The surface covered by this nanobody lay on a response regulatory domain-containing protein from Spirosoma, and it took in two helical stretches and the loops leading into them. All structures and binding outcomes described here were predicted by computer, and none was measured.

Target sequence: MKSDNKWVALLDEDQDDFMILQQGINTWAPNLELHWFKSFTQFEQLLQTDMNLPSSIVLNGISPTGSEIDWIKRFKLDSRLAKIPIIILTEEYWEAQNQLYRAAGVFDYQPKPVSQSDLKHFIGRISDSITI

Starting nanobody: QVQLQESGGGLVQAGGSLRLSCATSTHLSNLALVAWFRQAPGKEREFVAVLSLELDLSDYANSVKNRFTISRDNAKNTVYLQMNSLKPEDTAVYYCAAELKDRRKSGTSPGDNWGQGTQVTVSS

Predicted structure:
């Protein structure tokens, strides 16, 4: 995928998460493109093309087939992906997970937004990850 | 579910050391992480240390950094918390908690797998 706009990858199986995040980006960060990947395999297939990389990656903090830790390790081992900021969204916040993700170099870890105020704040965190 | 049992607590003078053990009912390779929390009377349970068994990476609360060390012994299915330079403020019941690698079987909720706790008392 080649694009003139910066873009954010969402790796998340849940279409509702994509729709909510797309609405937030349209509202508060309309210059960013959001691209949804239901699995790491779909994302890897895109990386085999001659396209620009995402400016930020948003991961669902729960993986039914494996740990999101495995995905983070893969990103950090690949020199193309290692510097891309990673944001983890979780159903339920746990301080032990927060400490671990921070030590692993994740940019941010927070619960999925449940209000417009939460969503606006989260879109701001995505924008922050890209400007740093 | 995984069974966790803490041991090694006791009474110690300020400046002393203790090593806590968290024995698990499963091989450590089945766990994603093990963490230590503590709770003083009348206070909320607070984070102390975490070890990722998948990344072999650890982190600590600021209040214990450079004094406490988390480690493991795979052969004994045990995670340790070495506590040095103990202060009266470290007095608490210490709990270990774990998360299984296969989250579909145990869920992702914090505190699903906790031990019963071991008392640490640091006298001045």

Residues are numbered sequentially along each chain, without an antibody numbering scheme. One part of the target surface ran from Glu92 to Ala104, presenting hydrophobic Trp94 and Leu100 among alanines and polar residues. The other included target Ile69, Asp70 and Lys73.

In the starting nanobody, Leu33 of CDR1, framework Phe37, and Ala97 and Pro110 of CDR3 surrounded target Trp94, while CDR2 reached from target Leu100 across to Ile69. Each mutant carried one or more swaps in the nanobody and was compared with the template, meaning the best design up to that point.

## Mutant 1: position 57

The swap p.Leu57Ala came out far behind the starting design in the prediction. This CDR2 leucine had rested against target Leu100, Ala103 and Ala104, a nonpolar patch on a helix. With alanine, the nanobody could not be placed reliably on the target. A lone methyl group probably could not reach far enough to cover the patch.

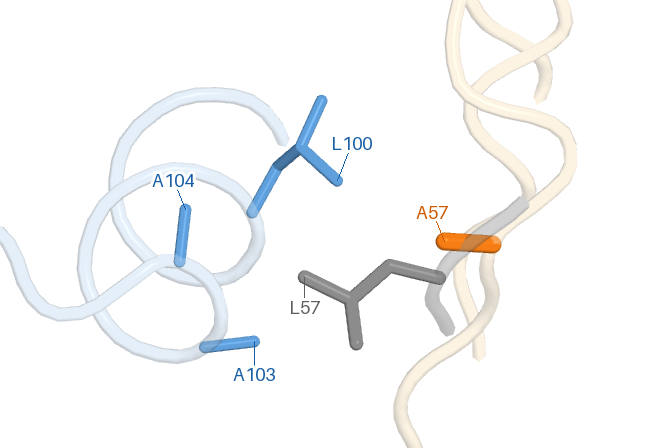
Binder p.Leu57Ala is shown with the old side chain in gray, the new one in orange, and target Leu100, Ala103 and Ala104 in blue. These views use one predicted model apiece and draw its polar contacts as dashes; the text counts only contacts that most of the models share.

## Mutant 2: position 33

With p.Leu33Gly, the design fell far behind in the prediction. Binder Leu33 had touched both Trp94 and Leu100 of the target, and the mutant gave no dependable binding arrangement. Glycine removes the side chain and loosens the backbone, either of which could have unsettled this hydrophobic cluster.

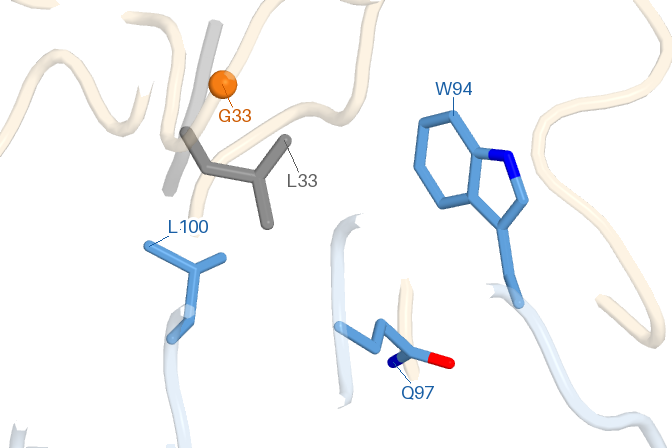
Binder p.Leu33Gly appears beside target Trp94, Gln97 and Leu100.

## Mutant 3: position 33

The prediction put p.Leu33Tyr behind the template. Tyrosine kept leucine's contacts with target Trp94 and Leu100 and added packing and a hydrogen bond to target Gln97. However, binder Leu57 lost contact with target Leu100. The larger ring may have crowded its neighbours, costing more than the new bond returned.

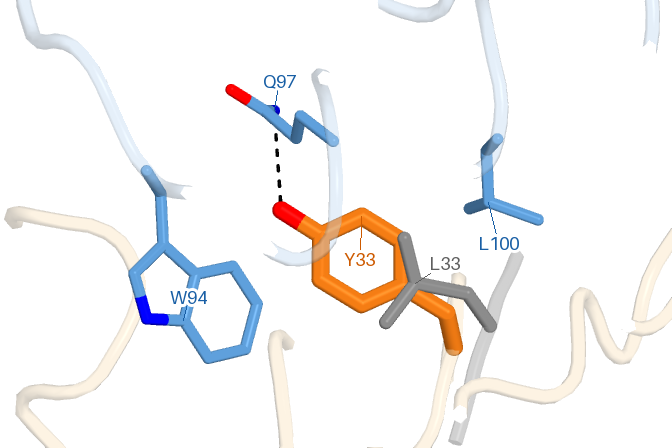
Binder p.Leu33Tyr is drawn with target Trp94, Gln97 and Leu100.

## Mutant 4: position 97

The p.Ala97Leu mutant came out far behind in the prediction. Binder Ala97 had sat directly against target Trp94, and with leucine no trustworthy complex emerged. Although leucine generally suits an aromatic partner, the space beside this ring probably had room only for a small side chain.

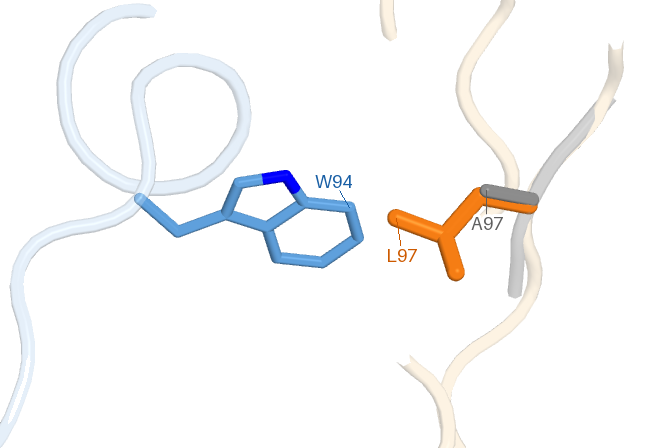
Binder p.Ala97Leu is overlaid on the earlier design's pose, next to target Trp94.

## Mutant 5: position 103

In the prediction, p.Arg103Trp came out ahead, and it became the template. In CDR3, the arginine had only grazed target Ser67, and the tryptophan only grazed target Gln97. The clearer change was next door, where binder Arg104 gained packing against target Gly61 and a hydrogen bond to the backbone of target Gly66. The benefit may therefore have been indirect, with tryptophan helping CDR3 settle against the target loop.

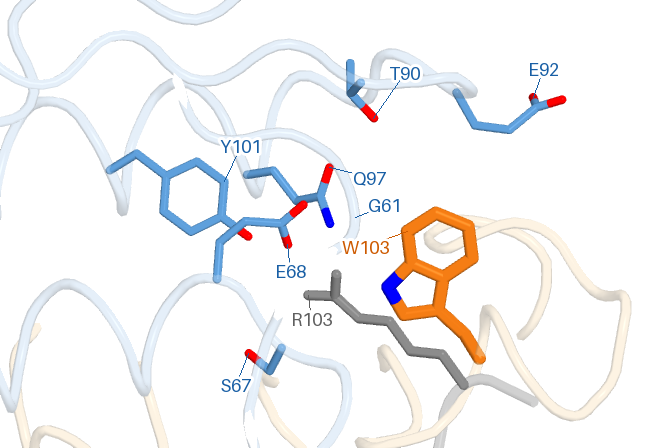
Binder p.Arg103Trp is shown among target residues including Gly61, Ser67, Glu92 and Gln97.

## Mutant 6: positions 33 and 104

The pair p.Leu33Tyr + p.Arg104His landed far behind the new template in the prediction, with no reliable placement on the target. Binder Leu33 had contacted target Trp94, Gln97 and Leu100. Binder Arg104 had met target Gly61 and Gly66 and formed a salt bridge with target Glu68, which the shorter, mostly neutral histidine would struggle to keep. Tyrosine had already been unfavorable alone, so histidine's share of the loss remained unknown.

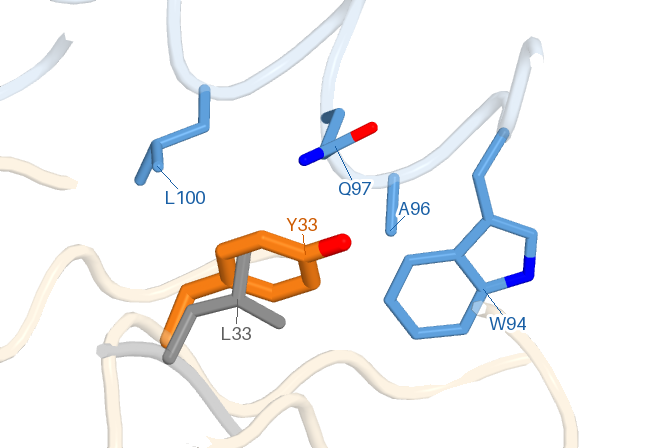
Binder p.Leu33Tyr appears with target Trp94, Ala96, Gln97 and Leu100.

## Mutant 7: positions 55 and 59

Together, p.Leu55Ile + p.Asp59Asn came out ahead in the prediction, and both joined Trp103 in the template. Isoleucine lay against target Ile69 and Lys73, as leucine had. Asparagine kept aspartate's contact with target Ala103 and also engaged target Gln99, packing against it and hydrogen bonding to its side chain and backbone.

Meanwhile, binder Glu54 gained a hydrogen bond to target Ser67 and no longer sat near the like charge of target Asp70, while binder Arg104 left target Gly61. An amide can donate hydrogen bonds where a charged carboxylate cannot, making position 59 a plausible source of the gain, but neither swap was tested alone.

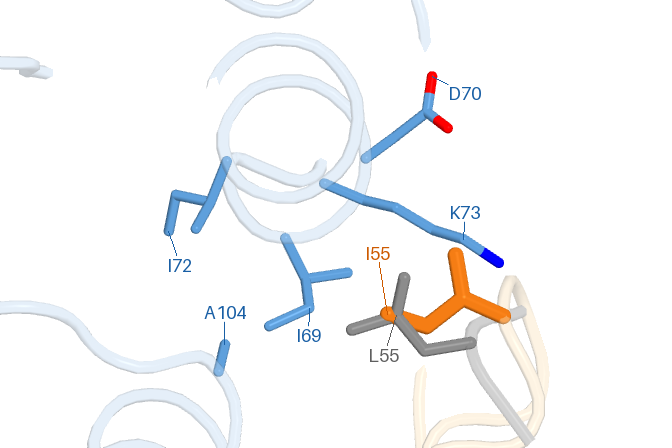
Binder p.Leu55Ile is drawn with target Ile69, Asp70, Ile72, Lys73 and Ala104.

## Mutant 8: position 55

The swap p.Ile55Tyr came out about level in the prediction and was not kept. Tyrosine still covered target Ile69 and Lys73, adding packing and a hydrogen bond to target Asp70. Losses elsewhere may have offset this: binder Glu54 lost its bond to target Ser67, binder Trp103 a contact it had by then made with target Glu92, and binder Arg104 its salt bridge.

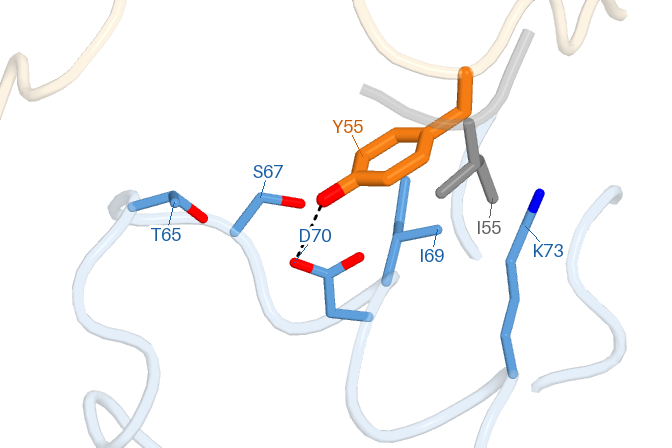
Binder p.Ile55Tyr is shown near target Thr65, Ser67, Ile69, Asp70 and Lys73.

## Mutant 9: position 59

The prediction left p.Asn59Ser roughly even with the template, which retained asparagine. Serine still touched target Gln99 but lacked the hydrogen bonds to it and the contact with target Ala103. Those bonds thus seemed dispensable. If position 59 had contributed to the earlier gain, removing the negative charge may have mattered more than adding an amide.

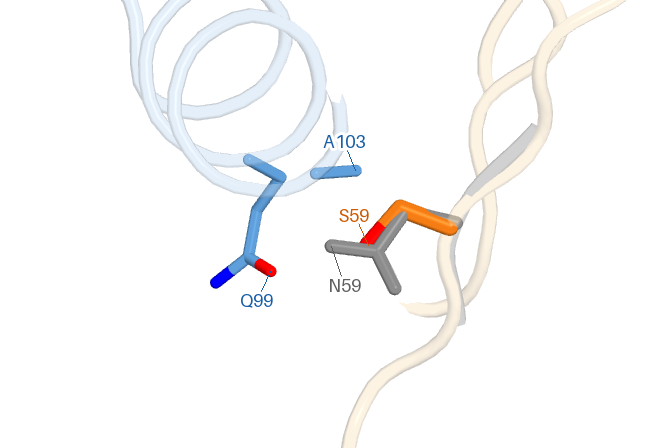
Binder p.Asn59Ser appears beside target Gln99 and Ala103.

## Mutant 10: positions 33 and 97

Combining p.Leu33Met + p.Ala97Arg put the design far behind in the prediction. Methionine kept leucine's contact with target Leu100 but lost target Trp94. Arginine touched that tryptophan, as alanine had, while binder Phe37 lost it. A long, charged side chain may have disrupted the pocket around the ring, although the effects of the two swaps could not be separated.

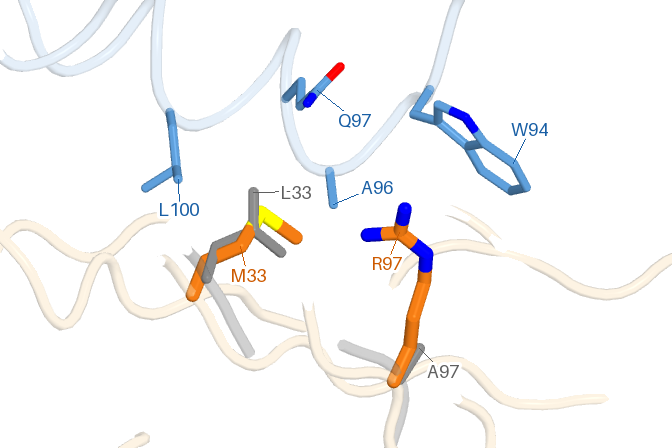
Binder p.Leu33Met + p.Ala97Arg is drawn with target Trp94, Ala96, Gln97 and Leu100.

## Mutant 11: position 98

With p.Ala98Ser, the design stayed about level in the prediction, and the template was unchanged. Alanine and serine each merely brushed target Trp94, and binder Arg104 regained contact with target Gly61. The added hydroxyl apparently had little opportunity to affect the interface.

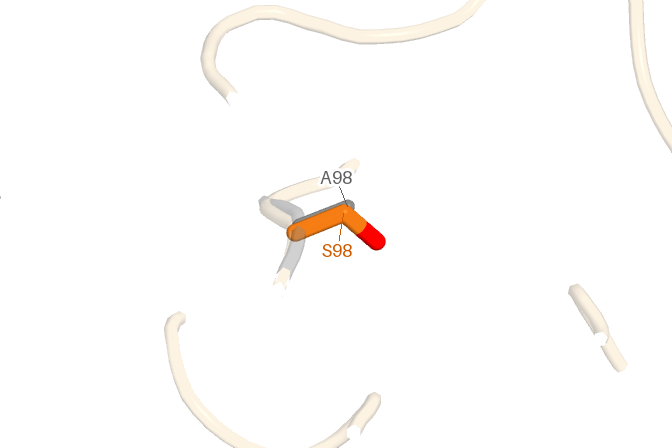
Binder p.Ala98Ser is shown with no target residue close enough to draw.

## Mutant 12: positions 55 and 99

The double mutant p.Ile55Ala + p.Glu99Thr roughly tied with the template in the prediction and was not carried forward. Alanine kept contact with target Ile69, and a backbone hydrogen bond replaced the packing on target Lys73. Threonine gave up glutamate's packing and hydrogen bond with target Gln97 and only skimmed target Trp94. Binder Leu33 picked up contact with target Gln97, perhaps compensating. Neither replaced side chain appeared essential.

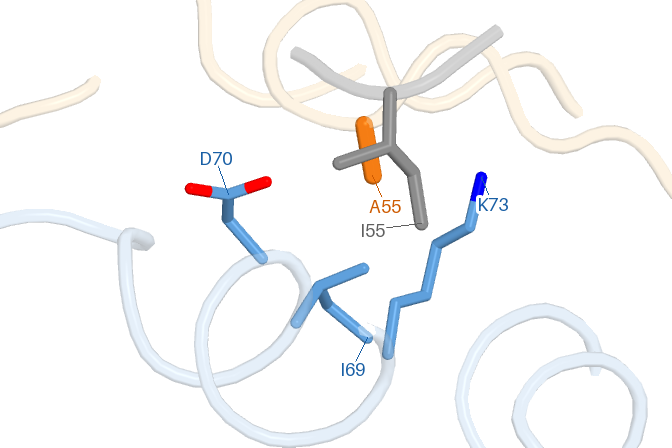
Binder p.Ile55Ala appears with target Ile69, Asp70 and Lys73.

## Mutant 13: positions 97 and 104

In the prediction, p.Ala97Glu + p.Arg104Gly came out far behind. Glutamate lost alanine's contact with target Trp94 and scarcely reached target Ala96, and binder Leu33 and Phe37 also parted from the tryptophan. Glycine made no lasting contact where arginine had bonded to target Gly66 and Glu68. Either a charge in the hydrophobic pocket or the loss of the polar anchor could have been responsible, and both may have contributed.

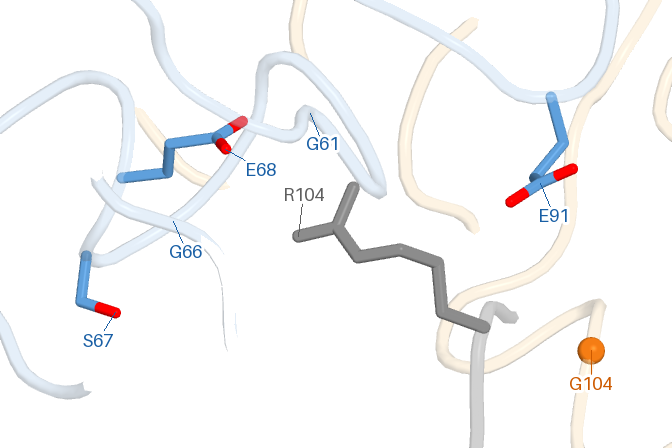
Binder p.Arg104Gly is shown with target Gly61, Gly66, Ser67, Glu68 and Glu91.

## Mutant 14: positions 33 and 103

The prediction placed p.Leu33Gly + p.Trp103Arg behind the template. Glycine lost leucine's hold on target Trp94 and Leu100. The restored arginine only brushed target Thr65, Gly66 and Gln97, whereas tryptophan had lain against target Glu92. Binder Arg104 also lost its hydrogen bond and salt bridge, consistent with Trp103 helping to position it. The contacts did not explain why this pair cost less than p.Leu33Gly alone had in the starting design.

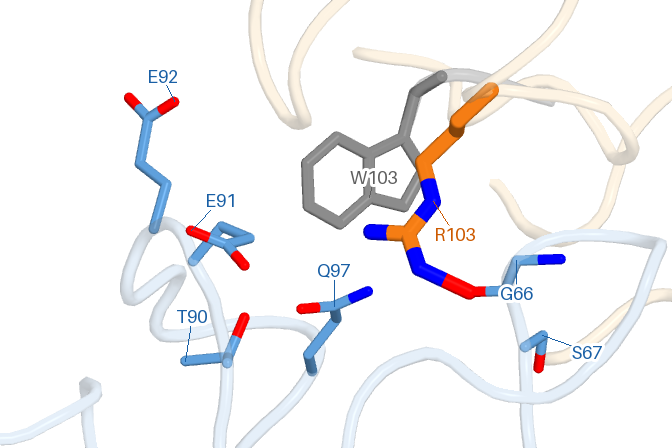
Binder p.Trp103Arg is drawn among target residues including Gly66, Ser67, Glu92 and Gln97.

## Mutant 15: positions 99 and 102

The swaps p.Glu99Thr + p.Asp102Asn came out about even in the prediction, and neither was kept. Threonine again gave up the interactions with target Gln97, while asparagine, like aspartate, hardly met target Thr65. Binder Glu54 and Lys101 gained contacts with that threonine, but Glu54 also approached the negative charge of target Asp70. These shifts may have balanced out.

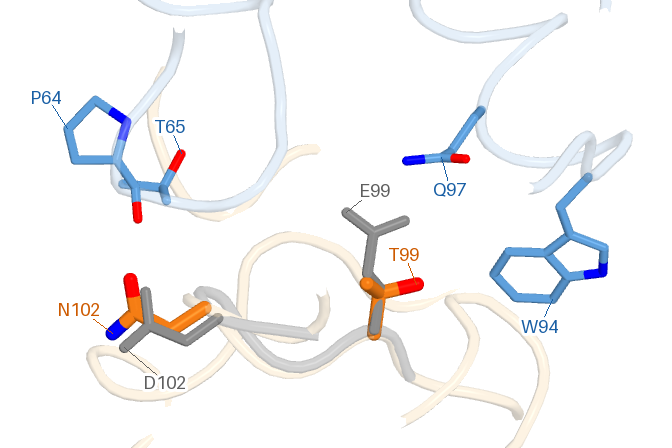
Binder p.Glu99Thr + p.Asp102Asn appears with target Pro64, Thr65, Trp94 and Gln97.

## Mutant 16: position 50

The p.Val50Ala mutant finished about level in the prediction, so valine stayed. Both side chains rested against target Leu100. Trimming this CDR2 position was probably tolerated because even a methyl group could still reach its partner.

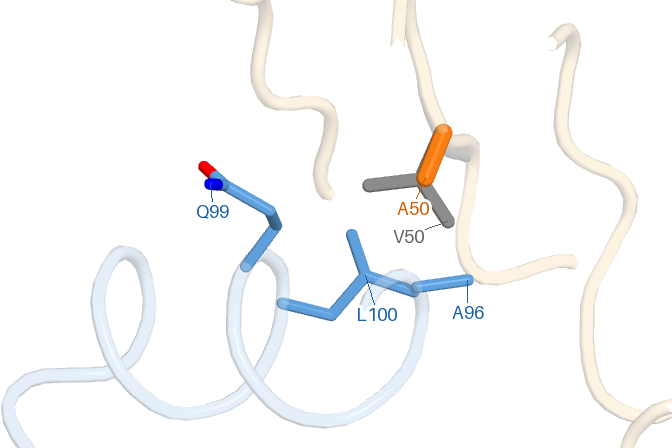
Binder p.Val50Ala is shown beside target Ala96, Gln99 and Leu100.

## Mutant 17: position 52

With p.Ser52Phe, the design came out far behind in the prediction. The small serine had fitted against target Leu100, and phenylalanine left the nanobody without a credible docked position. As at binder position 97, the likely problem was too much bulk in a closely packed spot.

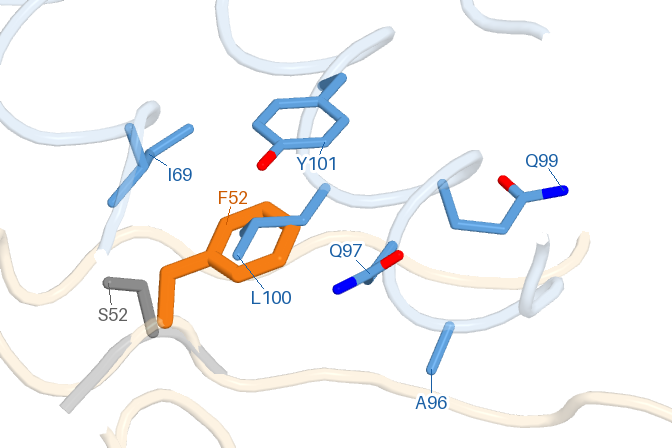
Binder p.Ser52Phe is overlaid on the earlier design's pose, among target residues including Ile69, Gln97, Leu100 and Tyr101.

## What the predictions favored

The best design was mutant 7, which carried p.Leu55Ile + p.Asp59Asn + p.Arg103Trp relative to the start. It came out far ahead of the starting nanobody in the prediction, with a confidently modelled interface.

Final nanobody: QVQLQESGGGLVQAGGSLRLSCATSTHLSNLALVAWFRQAPGKEREFVAVLSLEIDLSNYANSVKNRFTISRDNAKNTVYLQMNSLKPEDTAVYYCAAELKDWRKSGTSPGDNWGQGTQVTVSS

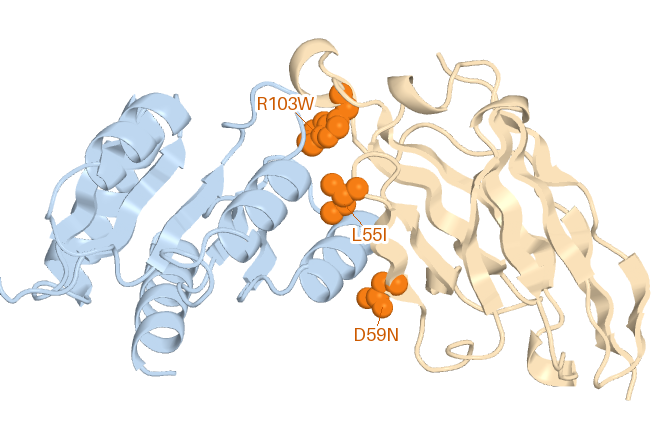
The whole final complex is shown with the target in pale blue, the binder in pale orange, and the side chains that differ from the start as orange spheres.

The predictions favored a closely fitted hydrophobic cover over target Trp94, Leu100, Ala103 and Ala104. On the binder, that meant leucine at positions 33 and 57, with small residues at 52 and 97. Binder Phe37, Phe47, Pro110 and Trp114 added packing on and around this patch but were never varied.

Around that core, the favored binder had Trp103 beside a positively charged Arg104, which reached target Glu68 and the backbone of target Gly66. A neutral polar residue suited binder position 59, where asparagine and serine fared alike. Binder positions 50, 55, 98, 99 and 102 tolerated the alternatives tried.

The changes to avoid, by these predictions, were stripping down binder Leu33 or Leu57, putting tyrosine at 33, and adding bulk at 52 or 97. Charge at binder position 97 and replacement of Arg104 also looked risky, though they were tried only alongside other swaps. An extra hydrogen bond did not pay when it came with disturbed packing in the hydrophobic core.